Designing a minibinder against a bacterial MXAN-0049 immunity domain protein

Target sequence: MRLYEPQVRPGFEWVLPVHDTDNEYLWSLDGTPRQAAWRPVPVARLAVEDTGEPRAEADLPWLGGHVLVLRPRAVAALRPLLEACGELLPLACPDADLWLFNALTVTDALDESASEIVRFDDGEILAVERYAFHPERISAPVFKVPQLLRGPLFVTDDFIDLVAAAELTGFGFSQVWAGSPAIVTPLED

Starting binder, 65 residues: MSESEEEARAIFRAMKKEAKKGKMTKEDIIDELKEMIQEAKANGPSPRAIELARQLQELLAFIER

Here is the predicted structure of the unmutated complex.
């Protein structure tokens, strides 16, 4: 099993909330449902580099590693997988049809003893320098860990394979951990 | 890596060193990140300033859980 986190890729558009209060709200998403009170959040596209050069349009434009943002091609390809793991919520953009994925699957899969974790004196996590996971606890293709609810999504090869099969463009994925391959059976006591 | 990514990583690396020495608490780091985000937003609408603010926001969200 391999696990990945979302990673910004150069040369593609970003999506920015228009209002600071909306930005604060989007960065507070923590694995709890938001659909009941959700209104389409106003966003704008950041479609230029600092040099003035244009950025490419993306099926998966970047907002942050704790969510996915999807254009219609990405929605069509990923919805069957994503609707089992969370909510697809509309954004309001004048020149794009955009959706945000709010993950609801929280999986207690972080192997803290095998991970390299930097902690505050009270034991809270400051950073994870190297992730390790309990693969036997992972059954969802997209999830958060309870230690990092506002932190990155983690995705499996099943998710990556759908992105690749549909040739979706935009942000990428960085491998953060590899366990035993599916063709290798671990020895047990 | 972009200049904004390098700057954000350097900022966070310095904060991690101070926290390991016990010189910065979680609240100190949160307050410092919030201040830097506001400074980046106030300094202009350039793509680089927007990107830096976003990267600092991601670090803040990671810590706040």
């Amino acid at each position: 099993m391999r696990l990945y986190e979302p990673q910004v890729r150069p040369g593609f558009e970003w999506v920015l909330p228009v209002h600071d209060t909306d930005n604060e709200y989007l960065w507070s998403l923590d694995g709890t449902p938001r659909q009941a009170a959700w209104r389409p959040v106003p966003v704008a596209r950041l479609a230029v580099e600092d040099t003035g050069e244009p950025r490419a349009e993306a099926d998966l434009p970047w907002l942050g590693g704790h969510v996915l943002v999807l254009r219609p091609r990405a929605v069509a390809a990923l919805r069957p997988l994503l609707e089992a793991c969370g909510e697809l919520l509309p954004l309001a953009c004048p020149d794009a049809d955009l959706w945000l994925f709010n993950a609801l699957t929280v999986t207690d899969a972080l192997d803290e003893s095998a991970s390299e974790i930097v902690r505050f004196d009270d034991g809270e996590i400051l950073a994870v320098e190297r992730y390790a996971f309990h693969p036997e606890r992972i059954s969802a293709p997209v999830f958060k860990v309870p230690q990092l609810l506002r932190g990155p999504l983690f995705v499996t090869d099943d998710f990556i394979d759908l992105v690749a099969a549909a040739e979706l463009t935009g942000f990428g994925f960085s491998q953060v951990w590899a366990g035993s391959p599916a063709i290798v059976t671990p020895l047990e006591d | 890596m972009s200049e904004s990514e390098e700057e954000a990583r350097a900022i966070f690396r310095a904060m991690k060193k101070e926290a390991k020495k016990g010189k910065m608490t979680k609240e100190d780091i949160i307050d410092e990140l919030k201040e830097m985000i506001q400074e980046a937003k106030a300094n202009g609408p350039s793509p680089r300033a927007i990107e830096l603010a976003r990267q600092l926001q991601e670090l803040l969200a990671f810590i706040e859980r």

The binder has three helices. Helix 3 lies along the target's W14, L16 and W27 and begins beside its acidic E49 and D50. Helices 1 and 2 reach the target's F120, L126 and A127, a hydrophobic patch flanked by more acidic residues. All structures and binding changes here are computed predictions, not measurements.

Round 1. The edit is T to L at position 25, a binder loop residue that only grazes target F120. The predicted consequence for complex formation is a large loss. The leucine merely brushes target F120 and D121, so the contacts do not explain the drop. Threonine may help start helix 2 by capping it, which leucine cannot do.

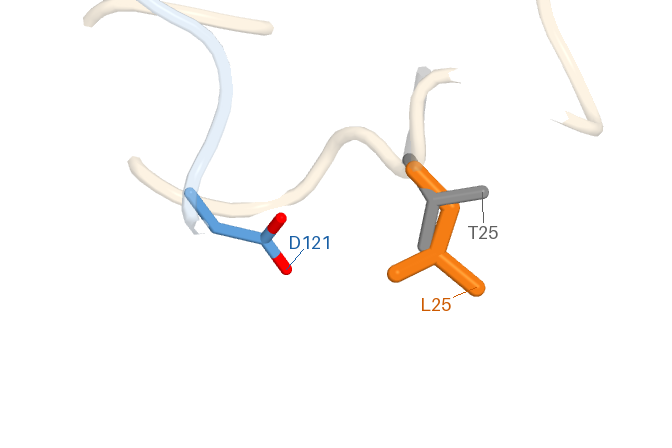
T to L at binder position 25 near target D121, with the old side chain gray, the new one orange and the target blue. Here and below, any dashes link polar atoms that lie close in one sampled model; the description keeps to bonds found in a majority of the models.

Round 2. The edit is K to S at position 16, in helix 1, where lysine rests on target L126 and forms a salt bridge with E129. Set against the best design so far, still the starting one, this variant is a much weaker predicted binder. Serine hardly reaches the target, and although binder K20 takes over the bridge, that does not compensate. Lysine's length and charge probably both matter.

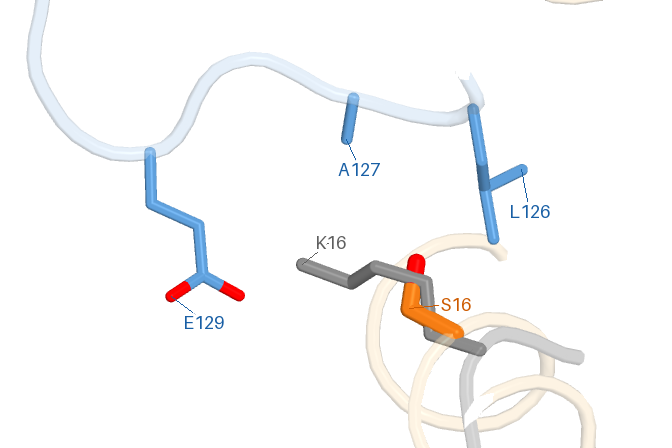
K to S at binder position 16, with target L126, A127 and E129.

Round 3. Helix 3 receives E to W at position 51, R to L at position 54 and A to Y at position 61. The glutamate touches target W14 and pairs with R55, the arginine contacts target W14, V15, W27 and L63, and the alanine meets target W27. Carrying these edits, the binder is expected to bind far worse. No reliable pose emerges. Added bulk and lost polar bonds are plausible causes, but no single edit can be blamed.

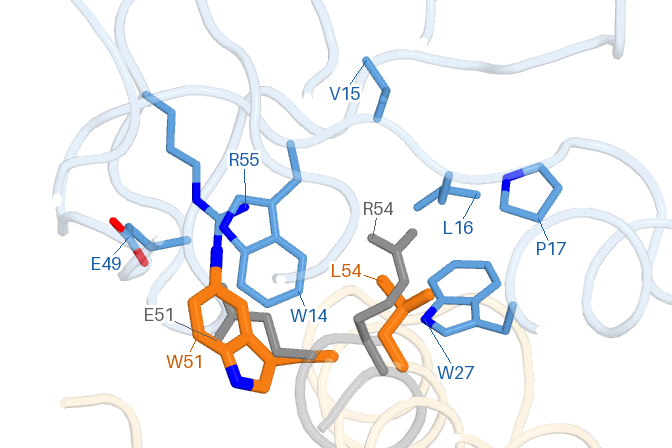
E to W at binder position 51 and R to L at position 54, with target W14, W27 and R55.

Round 4. The edits are K to R at position 16, R to E at position 48 and E to K at position 51. Binder K16 and E51 pair with target E129 and R55, while binder R48 rests on target D50 and bonds to it through the backbone. The modelled result is a large loss, with no trustworthy placement of the binder. The two charge reversals could bring repulsion from target D50 and R55, though neither is isolated.

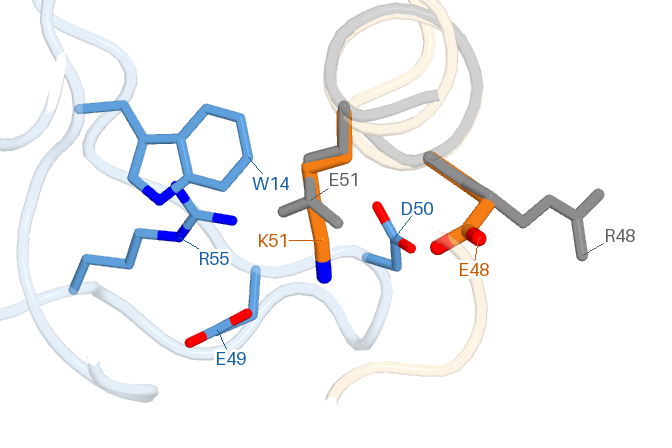
R to E at binder position 48 and E to K at position 51, with target E49, D50 and R55.

Round 5. The edit is R to Q at position 54, where arginine lies against target W14, W27 and L63 and hydrogen bonds to the backbone of V15 and L63. This variant is a stronger predicted binder and becomes the best design so far. Glutamine sits against target W14 and L16 and hydrogen bonds to N23, while binder Q55 also reaches target W14. A shorter, neutral amide probably suits this largely hydrophobic site because it supplies a polar bond without burying a charge.

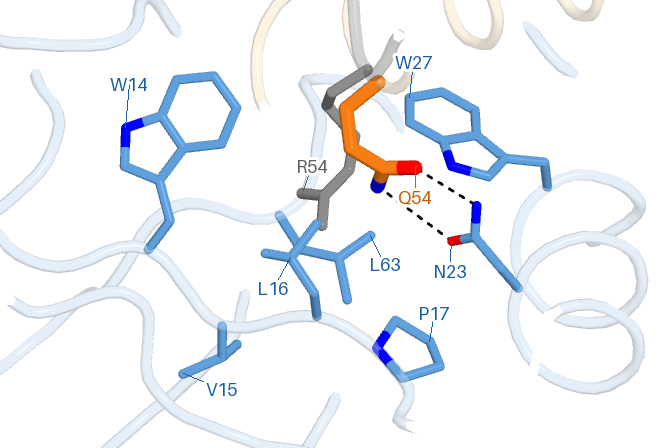
R to Q at binder position 54, with target W14, L16, N23, W27 and L63.

Round 6. The edits are F to H at position 12, A to H at position 19 and E to Q at position 58. In helix 1, the phenylalanine covers target L126 and A127, and the alanine skims L126. The glutamate touches target W27 and bonds to the G65 backbone. The binder is now predicted to bind better, and all three edits are carried forward. Binder H12 hydrogen bonds to the target L126 backbone, binder H19 packs against target F120 and L126, and binder Q58 keeps the glutamate's contacts. The histidines offer a plausible explanation, but the credit belongs to the set.

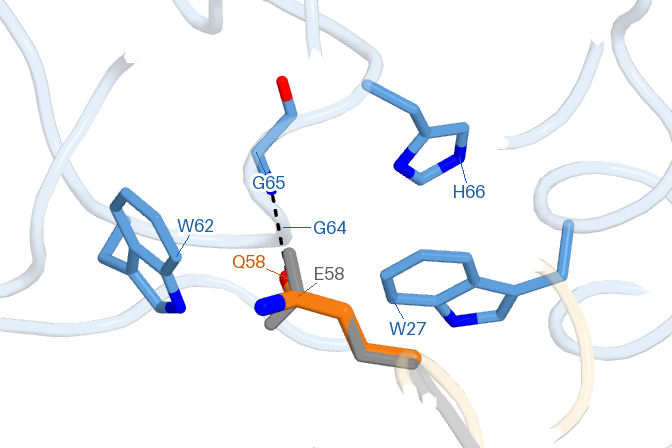
E to Q at binder position 58, with target W27, G64 and G65.

Round 7. The edits are P to A at position 47, Q to L at position 55 and Q to E at position 58. The proline touches target L46 and V48 through D50, and the glutamines meet target W14 and W27, respectively. The predicted effect on complex formation is about nil, so the round 6 design stays. Alanine keeps target L46 and makes a backbone hydrogen bond to D50, and the other two positions retain their partners. These positions seem tolerant, unless opposing effects cancel.

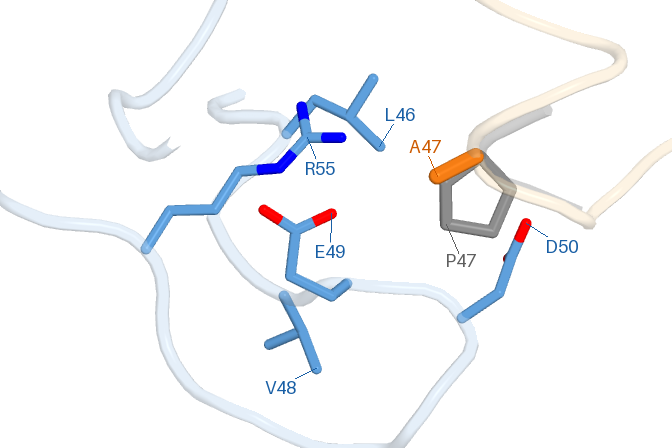
P to A at binder position 47, with target L46, V48, E49 and D50.

Round 8. The edits are A to L at position 61, I to W at position 63 and R to T at position 65. The alanine touches target W27, the isoleucine touches target F120 and L126, and the terminal arginine bonds to the backbone of target P146 and Q147. This variant is a far weaker predicted binder than the best design so far. The larger residues keep their partners, and tryptophan adds a bond to the target L126 backbone, but threonine loses the arginine's bonds. Binder K26 also loses its salt bridge to target E124, so the bulk may be shifting the fit.

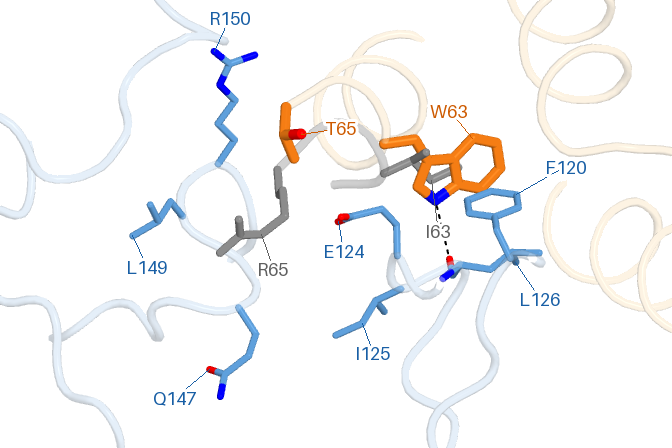
I to W at binder position 63 and R to T at position 65, with target F120, L126 and Q147.

Round 9. The edits are R to L at position 9, K to F at position 26 and R to E at position 48. Binder R9 grazes target Q7, binder K26 lies on target F120 and bridges to D122 and E124, and binder R48 has its backbone bond to target D50. With these edits, modelled binding is far worse. None of the new residues holds a stable contact. Removing three positive charges probably suits this acidic surface poorly.

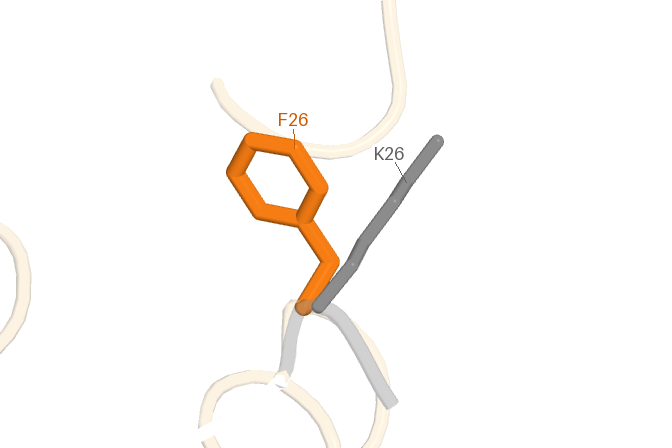
K to F at binder position 26, with the old binder laid onto the new pose.

Round 10. The edits are H to W at position 19, K to R at position 41 and E to T at position 51. The histidine contacts target F120 and L126, the lysine pairs with target D20, and the glutamate touches target W14 and L46 and pairs with R55. The computed consequence is a loss. Tryptophan spreads onto target R119 and D121, but both salt bridges disappear. Wider contact in one place apparently fails to offset the losses elsewhere.

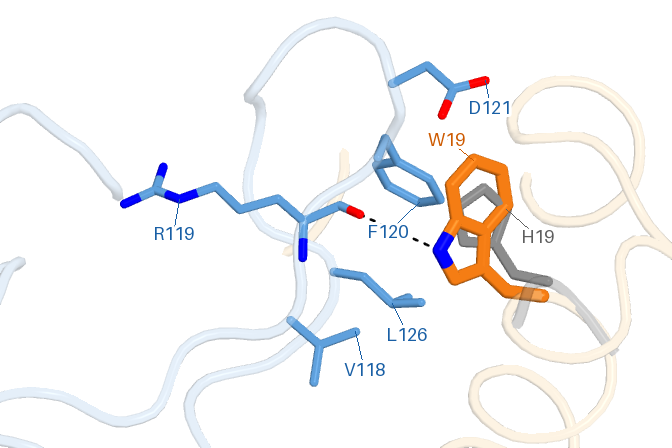
H to W at binder position 19, with target R119, F120, D121 and L126.

Round 11. The edits are K to H at position 16, I to L at position 50 and Q to I at position 54. The lysine bridges to target E129, the isoleucine rests on target L16 and L46, and the glutamine bonds to target N23 and the L63 backbone. The variant is a much weaker predicted binder. Leucine keeps the packing at 50, but the salt bridge at 16 and the hydrogen bonds at 54 are gone. Those polar losses are the likelier causes, in line with round 2 for position 16.

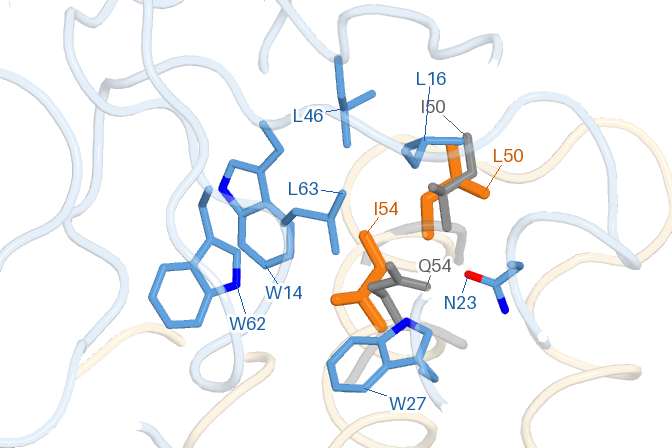
I to L at binder position 50 and Q to I at position 54, with target L16, N23, L46 and L63.

Round 12. The edit is R to Q at position 65, whose arginine bonds to the backbone of target P146 and Q147. The binder is expected to bind like the best design so far, and the edit is not kept. Glutamine bonds instead to the backbone of target L149 and R150. One set of bonds seems to replace the other, with no need for a positive charge.

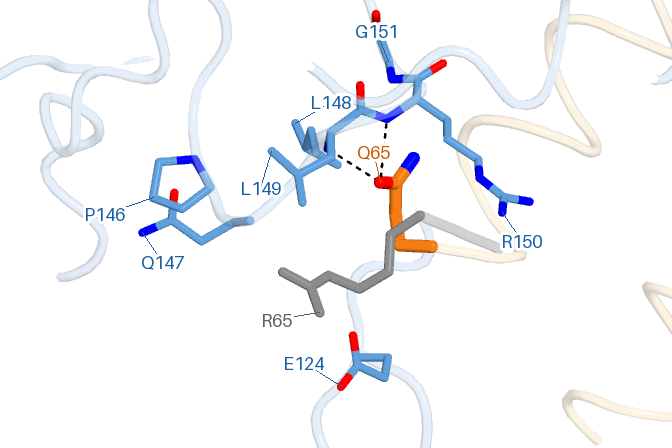
R to Q at binder position 65, with target P146, Q147, L149 and R150.

Round 13. The edit is H to Y at position 12, where histidine touches target A127 and bonds to the L126 backbone. The predicted outcome for the complex is a loss. Tyrosine keeps that bond and adds packing on target L126, yet binder K16 loses target A127 and binder K26 loses its bridge to target E124. The larger ring may disturb the fit nearby.

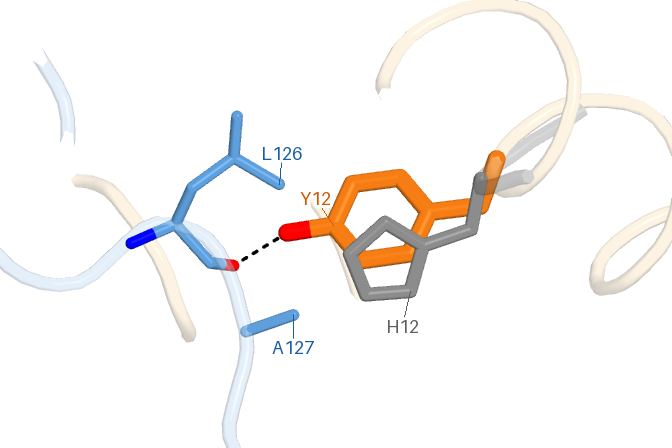
H to Y at binder position 12, with target L126 and A127.

Round 14. The edits are R to I at position 48, E to I at position 51 and Q to H at position 54. The old residues bond to target D50, R55, and N23 and L63, respectively. This variant is a far weaker binder in the prediction. All three replacements pack against the target, and histidine keeps the L63 backbone bond, but the bonds to D50, R55 and N23 vanish. Packing alone seems insufficient along helix 3.

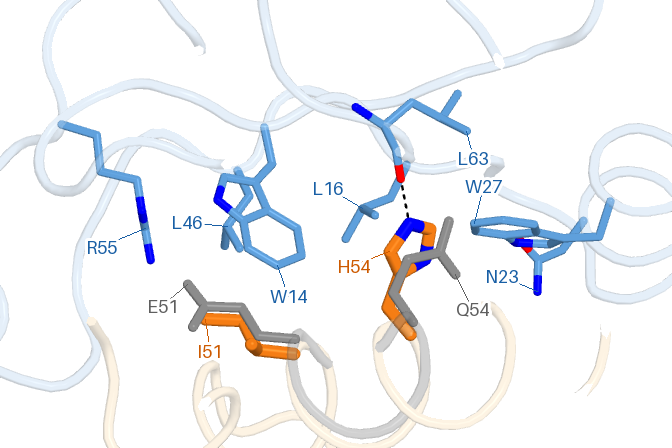
E to I at binder position 51 and Q to H at position 54, with target W14, N23, R55 and L63.

Round 15. The edit is S to T at position 46, a loop residue before helix 3 in faint contact with target D50. Carrying it, the binder is modelled to bind about as well as before, and serine stays. Threonine's contact is just as faint, as might be expected for a similar side chain at the rim.

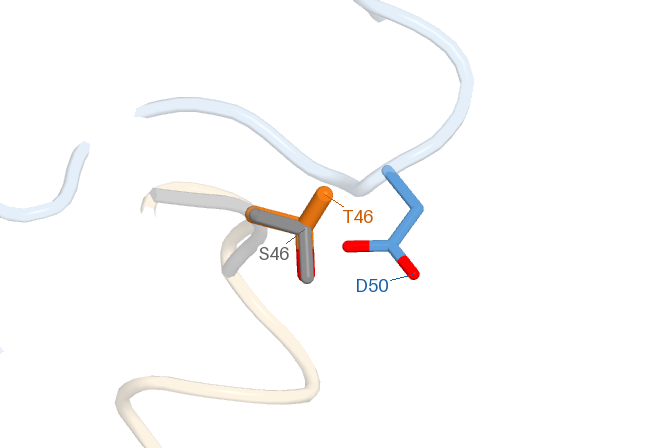
S to T at binder position 46, with target D50.

Round 16. The edits are H to L at position 12, K to F at position 41 and Q to M at position 54. The histidine bonds to the target L126 backbone, the lysine to target D20, and the glutamine to target N23 and L63. The computed effect on binding is a loss. Leucine scarcely meets the target, phenylalanine finds no lasting partner, and methionine packs on target W14, L16 and L63 without hydrogen bonding. Each edit removes a polar link, so any could contribute.

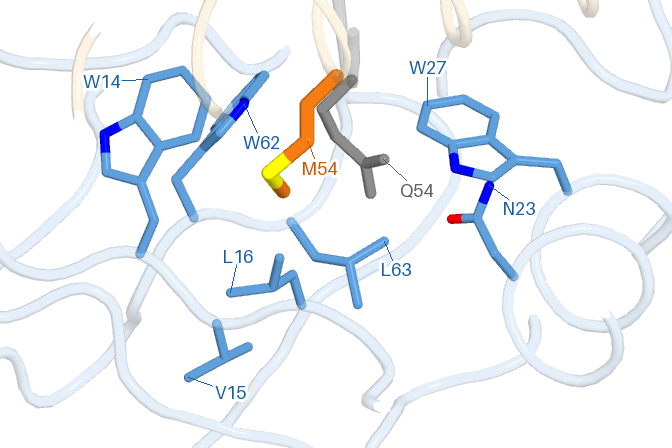
Q to M at binder position 54, with target W14, L16, N23 and L63.

Round 17. The edit is P to A at position 47, this time alone, where proline contacts target L46 and V48 through D50. The variant is an equivalent predicted binder and is not adopted. As in round 7, alanine touches target L46 and makes a backbone bond to D50, which suggests that the proline ring is dispensable.

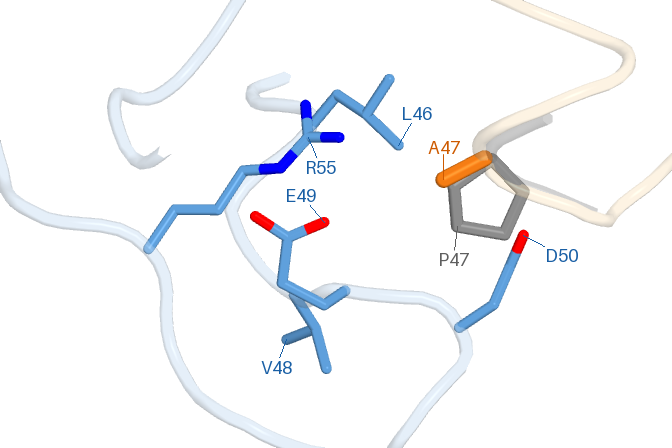
P to A at binder position 47, with target L46, V48, E49 and D50.

Round 18. The edits are K to I at position 26, P to Y at position 47 and I to P at position 50. The lysine bridges to target D122 and E124, the proline meets the target around E49, and the isoleucine rests on target L16 and L46. The binder is expected to bind far worse. Position 26 keeps target F120 but loses both bridges, tyrosine makes no lasting contact, and the new proline hardly touches the target. It may also distort helix 3, though the causes cannot be separated.

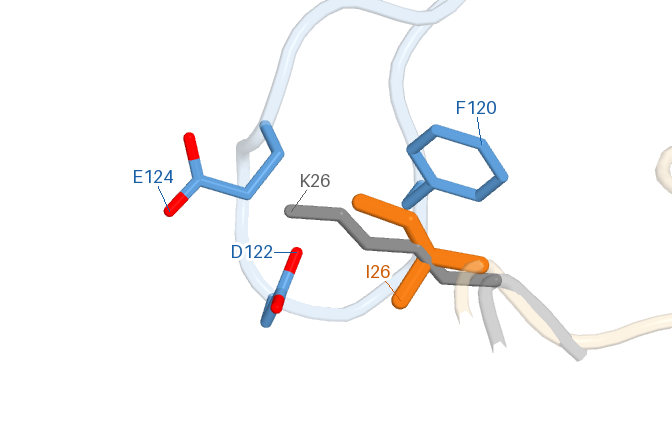
K to I at binder position 26, with target F120, D122 and E124.

The best design overall comes from round 6. It carries F to H at position 12, A to H at position 19, R to Q at position 54 and E to Q at position 58. It is predicted to bind far better than the start, with a confidently modelled interface.

Final sequence: MSESEEEARAIHRAMKKEHKKGKMTKEDIIDELKEMIQEAKANGPSPRAIELAQQLQQLLAFIER

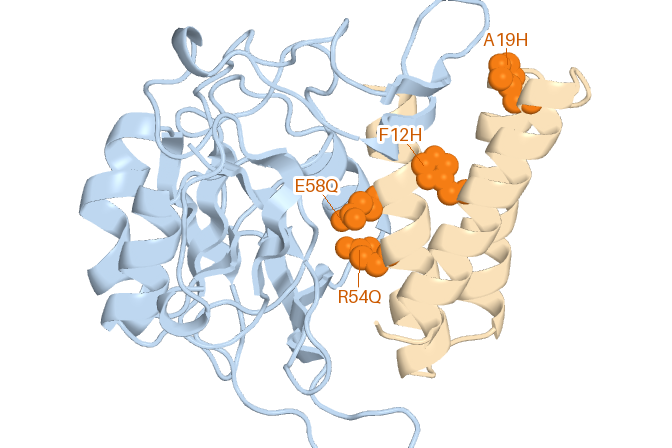
The final complex, with the target pale blue, the binder pale orange and the side chains that differ from the start as orange spheres.

The predictions favor a binder that covers two hydrophobic patches while keeping polar bonds around them. At target W14, L16 and W27, they favor a neutral amide at binder position 54, supported by I50 and a small residue at 61. At target F120, L126 and A127, they favor binder histidines at 12 and 19, with F62 and I63 packing alongside, and a long, positive lysine at 16 to reach target E129.

The favored design also pairs binder K26 with target D122 and E124, binder K41 with target D20, and binder E51 with target R55, although these positions are only ever edited alongside others. Binder position 46 accepts serine or threonine, 47 proline or alanine, and 65 arginine or glutamine. The predictions argue against leucine at 25, serine at 16 and tyrosine at 12, and more broadly against combinations that reverse charges, add bulk or trade polar bonds for hydrophobic contact.